Target, peptide deformylase from Methylacidiphilum infernorum: MILKLVLYDNPILRKKGMPIDSFDDRLKRLVQDMLETMAYYKGVGLAAQQVGLNLQLAVIDVSGSKLSSSLLIGGKPAMVEEHMPLFLINPTLSYTQSKEISNEGCLSFPGLRIDVPRSKRVKVKTFDLEGRPWYFEAGGFLSVAIQHEFDHLQGKLFIDYLSAEQKKAIKEELEKIKRGEAILSVKETD

Starting design, a 93-residue minibinder: QGLSPEDLEGLSPEEIKMKIKANTFLNDILFFYGSDEDYVGMNLEPIPEDLLEKLKKNKKDYKSGKISRKELLDKNLELAIEFLKEKEKKEKQ

Predicted starting complex, target first:
């Protein structure tokens, strides 16, 4: 089912997600609906807050991107495509100090792209749909997507990285989004 | 690393719960506290430096052949259990 997308500045986007404590058929159904919603809007990531839920849950699929990604499982390179879609469920992250600038969009900010400083690599603990923990390290575009979605789970938005001057420069675009006058991308978001 | 049914045999429900919790905690530490990484910004509670030093010592003893792999794993699990028991005791006071 295609879920209703939440746009800026709905207060739910600022809520820290509650932990997932039941790994049941309701969770599997929600994940499936989120995947369908993400695909419908041609996004590479979607957090529960963006569908009106304050949960520690996000879905990611970078397999359609031309940007390179890397994945290490057990310290060994893994095929990114074989591990998509990826689920952030109750995630724990650490980040490299080394950063790169990422040009990002977001499904909750239609028509807006922002340059965001992102760590080059992340280490992630997450859970599968059966509640089993697993661990990986990611780089490249996958690292960017993970950090973007993890911020959503903490109630943090990519506009939070902007200075006051930069926010002033995009004020009209933000007001259009608040009024529902922005056009959603047909191809790619975030 | 998981716990086998034999690892849990003869333990009370409380002891089983503690051993599972300690094994998970140990796996988290070993993954996130890598020796040669420039990683920061973790969303876990800080790990006491003396615990990390003891874990590093056990790893060094294993790599030098002073202890076996089984001894390494058993020693590390005991450290994790001891730490978690102390933490729970302090939180209940």

The site lies mainly on the target's strands T92–Y95, R121–K125 and Y135–E137, bordered by loop residues P91, T96 and Q97 and by F150 on a helix. The binder meets it with D28, F31 and F32 of its first helix and with a loop stretch from E37 to L44. All structures and binding effects described here are predicted, and none has been measured. Each mutant carries binder substitutions made on the incumbent, the best design so far, and is compared with it.

The first mutant is F83Y, in the binder's third helix, where F83 has no lasting contact with the target. The prediction is essentially unchanged, and the starting design stays. Y83 does not engage the target either, so its added hydroxyl presumably has nothing to offer the interface.

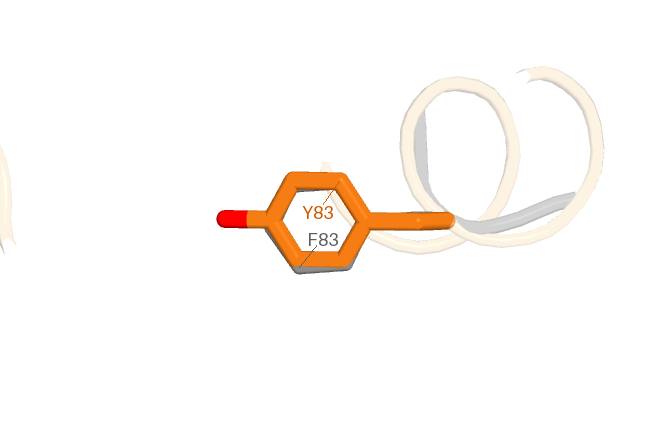
F83Y, with the old side chain gray and the new one orange; target residues, blue in the close-ups, are here too distant to draw. The close-ups each come from a single predicted structure, whose polar contacts are dashed; a bond that most other predictions lack is treated as absent in the text.

D28N+Y39F alters both helix and loop. D28 forms a salt bridge with target K125 and a hydrogen bond with Y135, while Y39 lies across target S94–T96 and R121–K123 and hydrogen-bonds to E137. The modelled interface deteriorates. N28 hydrogen-bonds to K125 and Y135 but has no charge to pair, F39 keeps most of the ring's packing but loses E137, and binder D38 loses its backbone hydrogen bond to target Q97. Any of these losses could contribute.

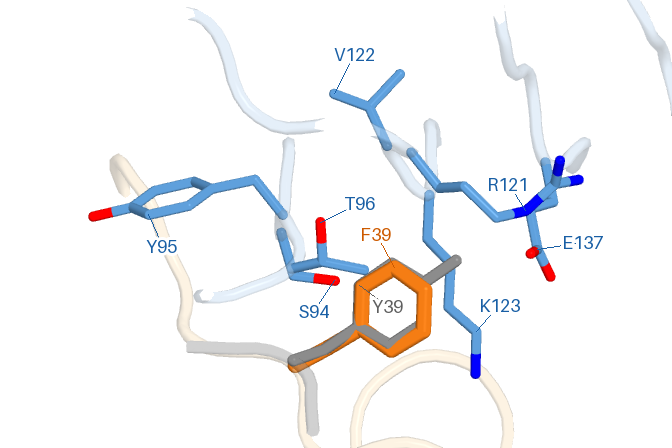
Y39F among target S94, Y95, T96, R121, V122, K123 and E137.

In F32Y+E37D, the original phenylalanine rests on target T92, L93, S94, K123 and K125, and the glutamate sits near the like charge of target E137. The mutant comes out far behind in the prediction. It has no reliable placement on the target, so new contacts cannot be read. A hydroxyl may be hard to accommodate where F32 packs, though this pair alone cannot show that.

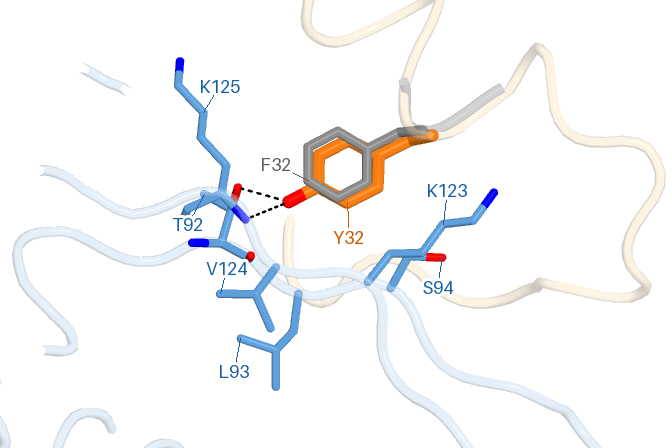
F32Y with target T92, L93, S94, K123, V124 and K125.

D28L+M42Y replaces the aspartate paired with target K125 and the loop methionine lying against target S94. The change is computed to be strongly unfavorable, and the bound arrangement becomes uncertain. Leucine can make neither the salt bridge nor the hydrogen bond of D28, and tyrosine may be too bulky at 42; either or both could be responsible.

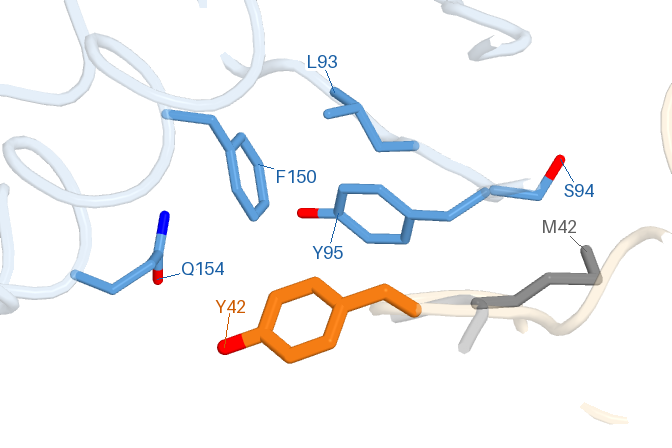
M42Y beside target L93, S94, Y95, F150 and Q154.

Y39T+M42V shortens the ring spanning target S94–T96 and R121–K123, along with the methionine on S94. It comes out about level in the prediction and is not kept. T39 only grazes S94 and Y95, V42 still rests on S94, and binder S35 gains a hydrogen bond to target K123. That bond or the smaller residue at 42 may offset the lost ring packing.

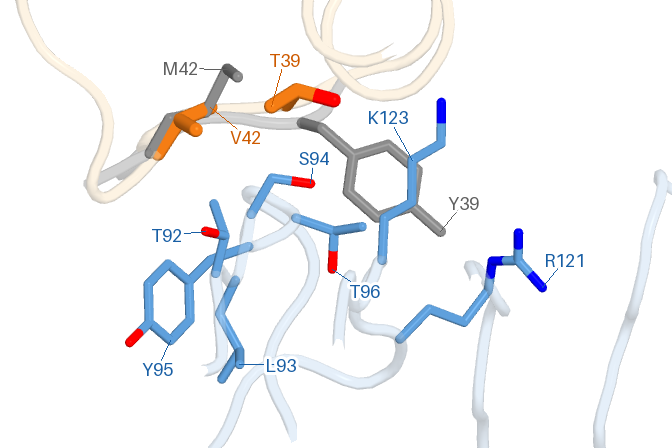
Y39T+M42V with target T92–T96, R121 and K123.

Next is F31V+G34Y. F31 sits against target K123, V124, Y135 and F136, with a backbone hydrogen bond to K123, whereas G34 in the loop makes no consistent contact. The modelled interface deteriorates sharply, leaving no dependable binding geometry. Valine probably cannot cover the surface that the ring does, and tyrosine may disturb a turn that suits glycine, but the effects are not separated.

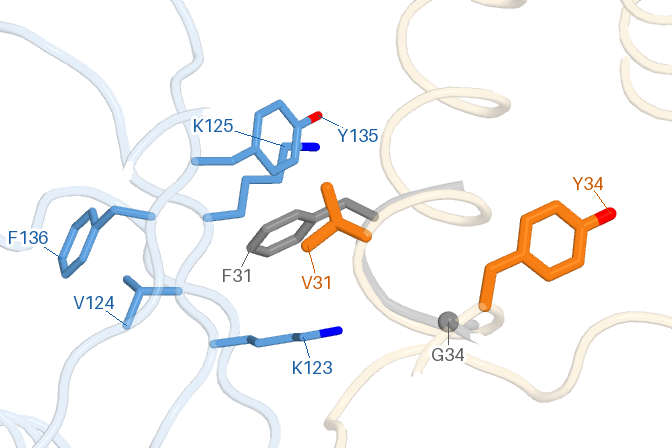
F31V+G34Y near target K123, V124, K125, Y135 and F136.

F31Y+V40F adds a hydroxyl to that same ring and enlarges V40, which touches target Q97 and pairs its backbone with that of Y95. This mutant falls far behind in the prediction, with no trustworthy docked structure. The hydroxyl could be buried without a partner, or the larger residue at 40 could pull the loop off the target strand.

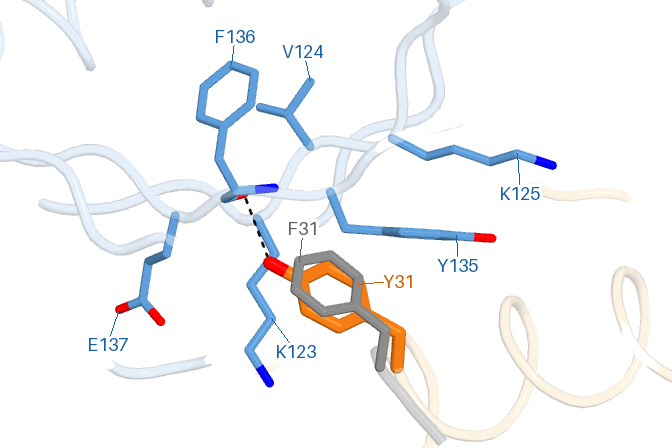
F31Y with target K123–K125 and Y135–E137.

M42G removes the side chain that leans on target S94. The modelled interface improves, and this mutant becomes the incumbent. G42 itself only brushes target L93, Y95 and F150, but its neighbours shift. Binder N43 now hydrogen-bonds to the backbone of P91 as well as L93, pairs its own backbone with L93 and packs against F150, while binder E37 meets target T96. Glycine's small size and flexibility probably let the loop settle closer along the strand.

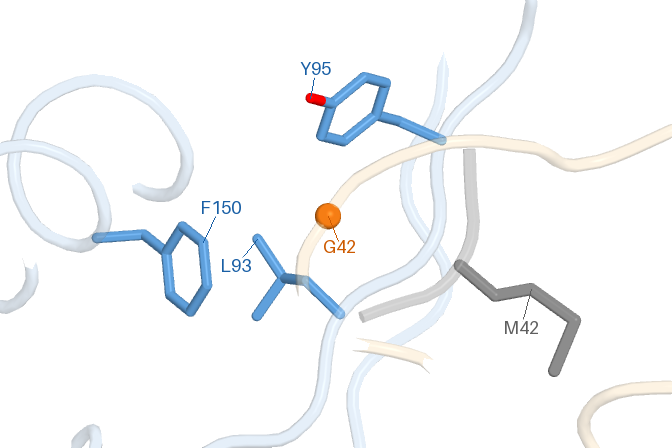
M42G near target L93, Y95 and F150, with the old binder laid onto the new pose.

E37L+N43M puts hydrophobic side chains in place of the glutamate on target T96 and the asparagine bonded to target P91 and L93. It is computed to be highly unfavorable, and no convincing complex emerges. Methionine cannot reproduce the amide's hydrogen bonds to the target backbone, which is a plausible cause, although E37L may share the blame.

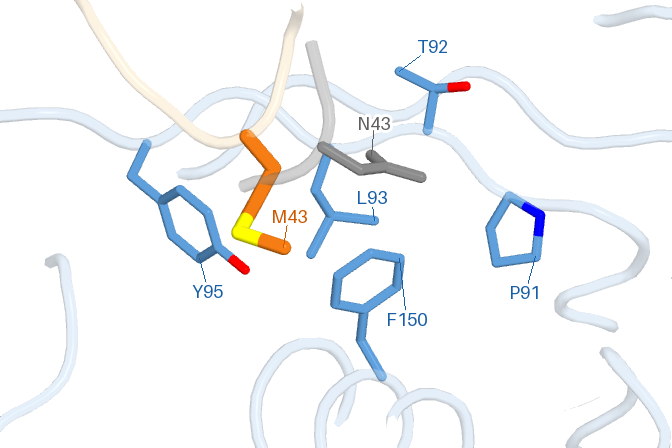
N43M with target P91, T92, L93, Y95 and F150.

N27D+E37D adds a charge at a first-helix position that skims target Y135 and shortens the glutamate on T96. The prediction hardly moves, and the incumbent stands. D27 remains at the fringe of Y135, and D37 has no stable target contact. The tolerance of E37D here suggests that F32Y is the main problem in F32Y+E37D, though the backgrounds differ.

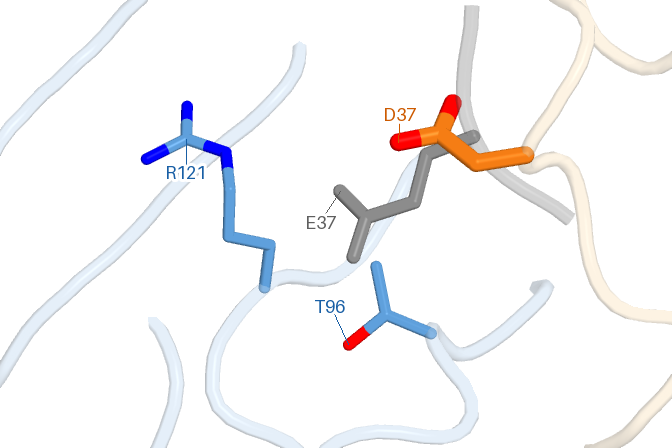
E37D beside target T96 and R121.

G41P stiffens the loop at a glycine in light contact with target L93, S94 and Y95. The substitution is computed to be roughly neutral and is not carried forward. P41 grazes L93 and S94, and binder G42 gains a backbone hydrogen bond to L93. The loop apparently accommodates proline here, with no clear benefit from the added bond.

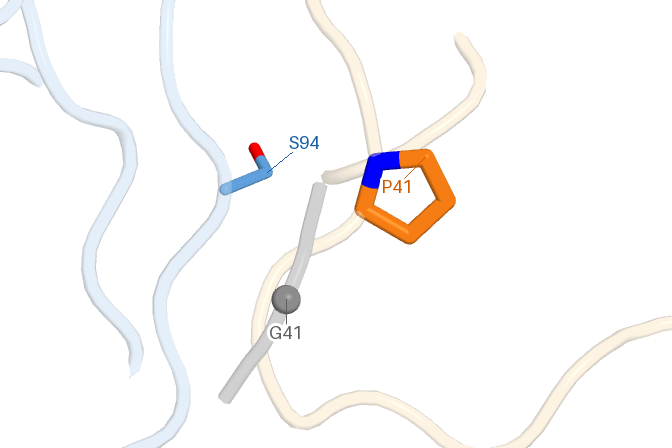
G41P next to target S94, with the old binder laid onto the new pose.

D38H+G42L changes loop residues that make only glancing contacts, D38 with target T96 and Q97 and G42 with L93, Y95 and F150. The modelled interface deteriorates greatly. H38 brushes Y95 and T96, L42 just reaches L93, and binder Y39 no longer packs against target R121. Restoring bulk at 42 may displace the loop, but these modest contact changes do not explain so large a loss.

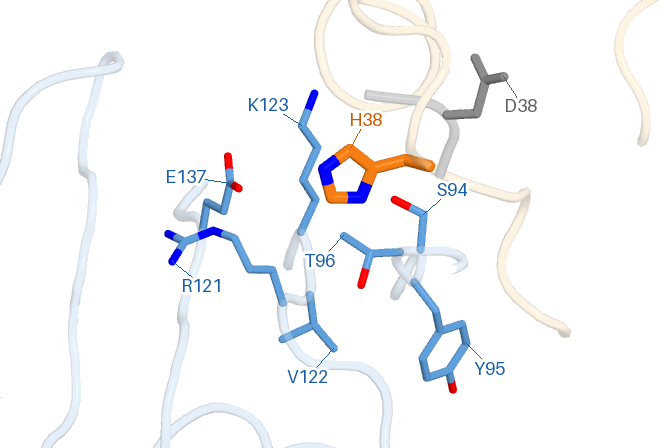
D38H with target S94–T96, R121–K123 and E137.

N43L exchanges the asparagine that bonds to the backbone of target P91 and L93 and touches F150 for a nonpolar residue of similar size. It comes out behind in the prediction. L43 has only a faint contact with target T92, and a new backbone bond between binder G42 and target L93 does not make up the difference. As a lone substitution, it supports the inference that the amide helps hold this end of the loop.

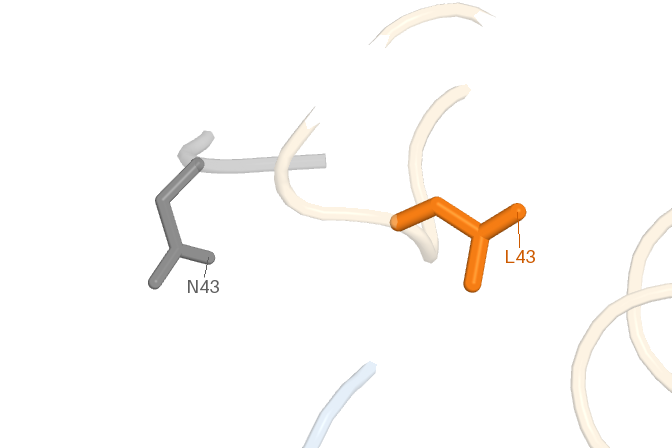
N43L, with the old binder laid onto the new pose and no target residue near enough to draw.

G42L on its own replaces the glycine lying lightly against target L93, Y95 and F150. The result is computed to be unfavorable. L42 rests on S94, as the original methionine does, which fits the idea that a side chain here props the loop away from the strand. The loss is smaller than with D38H+G42L, so histidine probably adds a cost in that pair.

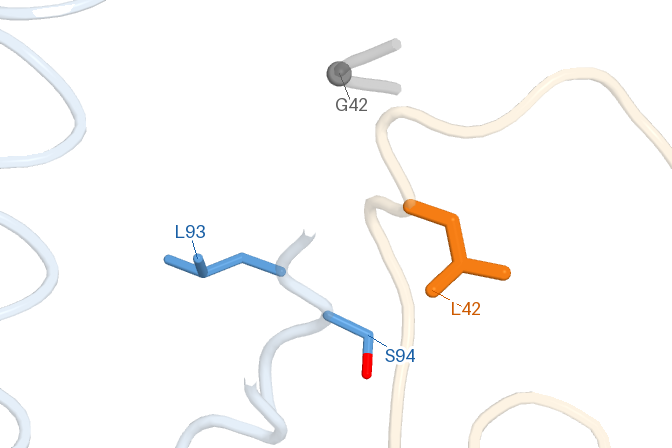
G42L beside target L93 and S94, with the old binder laid onto the new pose.

D38L+Y39F removes the charge at the edge of target T96 and Q97, and the hydroxyl bonded to target E137. The mutant comes out ahead in the prediction and becomes the incumbent. L38 lightly touches Y95, T96 and Q97, F39 packs across S94–T96, R121–K123 and E137, and binder E37 gains a salt bridge with target R121. Losing the neighbouring acid may help E37 turn toward the arginine. Neither substitution can be credited alone, but the hydroxyl seems dispensable, making D28N the likelier liability in D28N+Y39F.

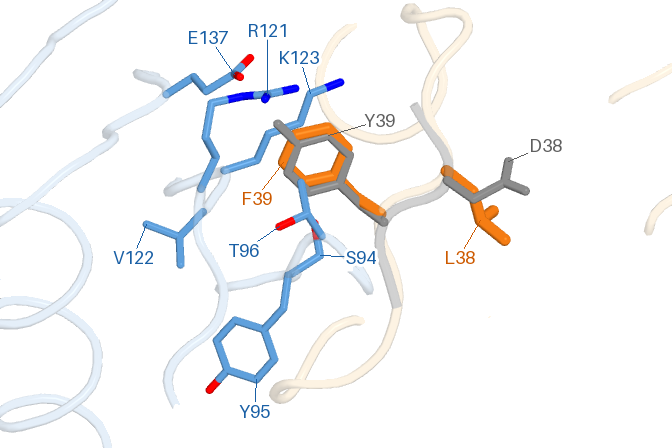
D38L+Y39F among target S94–T96, R121–K123 and E137.

R69E reverses a charge in the binder's third helix, where R69 has no persistent target contact. The modelled interface is about as good as before, so the incumbent remains. E69 also stays clear of the target, probably too far away for its charge to matter.

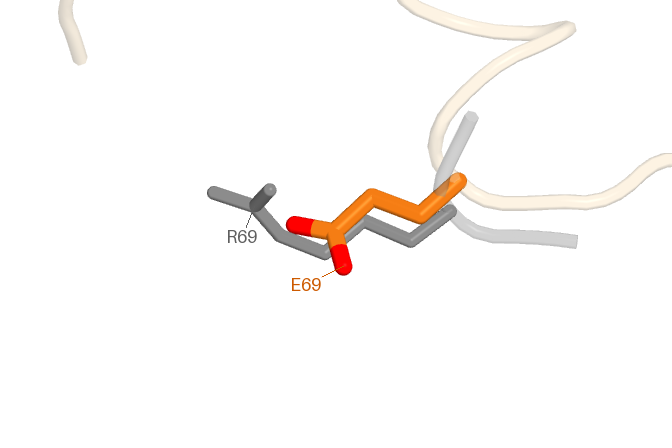
R69E, with no target residue close enough to draw.

G2D+A80V changes a loop glycine near the binder's N terminus and an alanine in the third helix, neither in regular contact with the target. The prediction puts it about level with the incumbent, and it is not retained. D2 and V80 are likewise outside the interface, which probably accounts for the lack of effect.

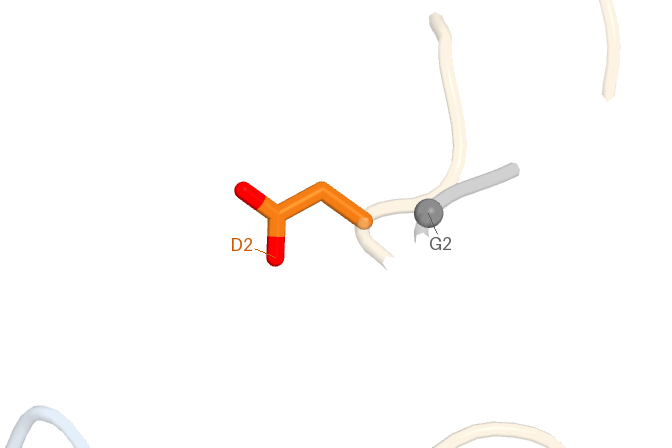
G2D, with no target residue within drawing distance.

The best design overall is the starting sequence with D38L+Y39F+G at position 42, that is, D38L+Y39F+M42G. It comes out far ahead of the start in the prediction, with a confidently modelled interface.

Final design: QGLSPEDLEGLSPEEIKMKIKANTFLNDILFFYGSDELFVGGNLEPIPEDLLEKLKKNKKDYKSGKISRKELLDKNLELAIEFLKEKEKKEKQ

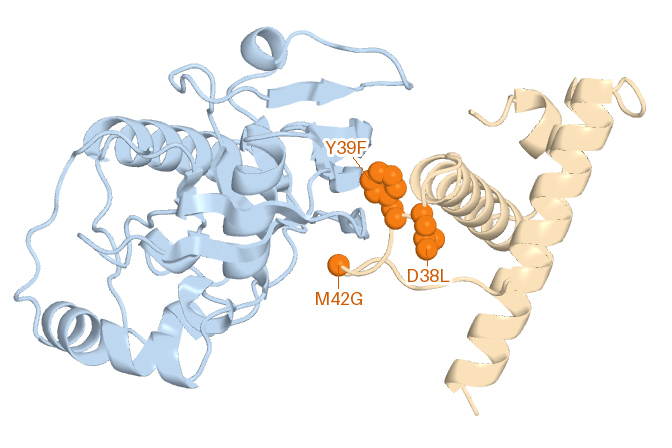
The final complex, with the target pale blue, the binder pale orange and the side chains that differ from the start as orange spheres.

Against this target, the predictions favor a binder that lays aromatic rings across the strands and runs a loop closely along target P91–Y95. In the binder's first helix, that means an acid at 28 to pair with target K125 and phenylalanines at 31 and 32. Mutants that replace these all fall behind, though each carries a second substitution. Phenylalanine also suits 39, where it spans neighbouring strands, although threonine is tolerated alongside M42V.

In the loop, the predictions favor glycine at 42, asparagine at 43 for hydrogen bonds to the target backbone, and main-chain pairing of binder V40 with target Y95 and of binder N43 and L44 with target L93. Leucine at 38 works in combination with F39, while binder S35 and E37 supply polar partners for target K123 and R121. The changes to avoid are bulk at 42 and a hydrophobic residue at 43 and, less certainly, loss of the charge at 28, tyrosine at 31 or 32, valine at 31, and rings at 34, 38 or 40. The substitutions tried away from the interface bring no predicted gain.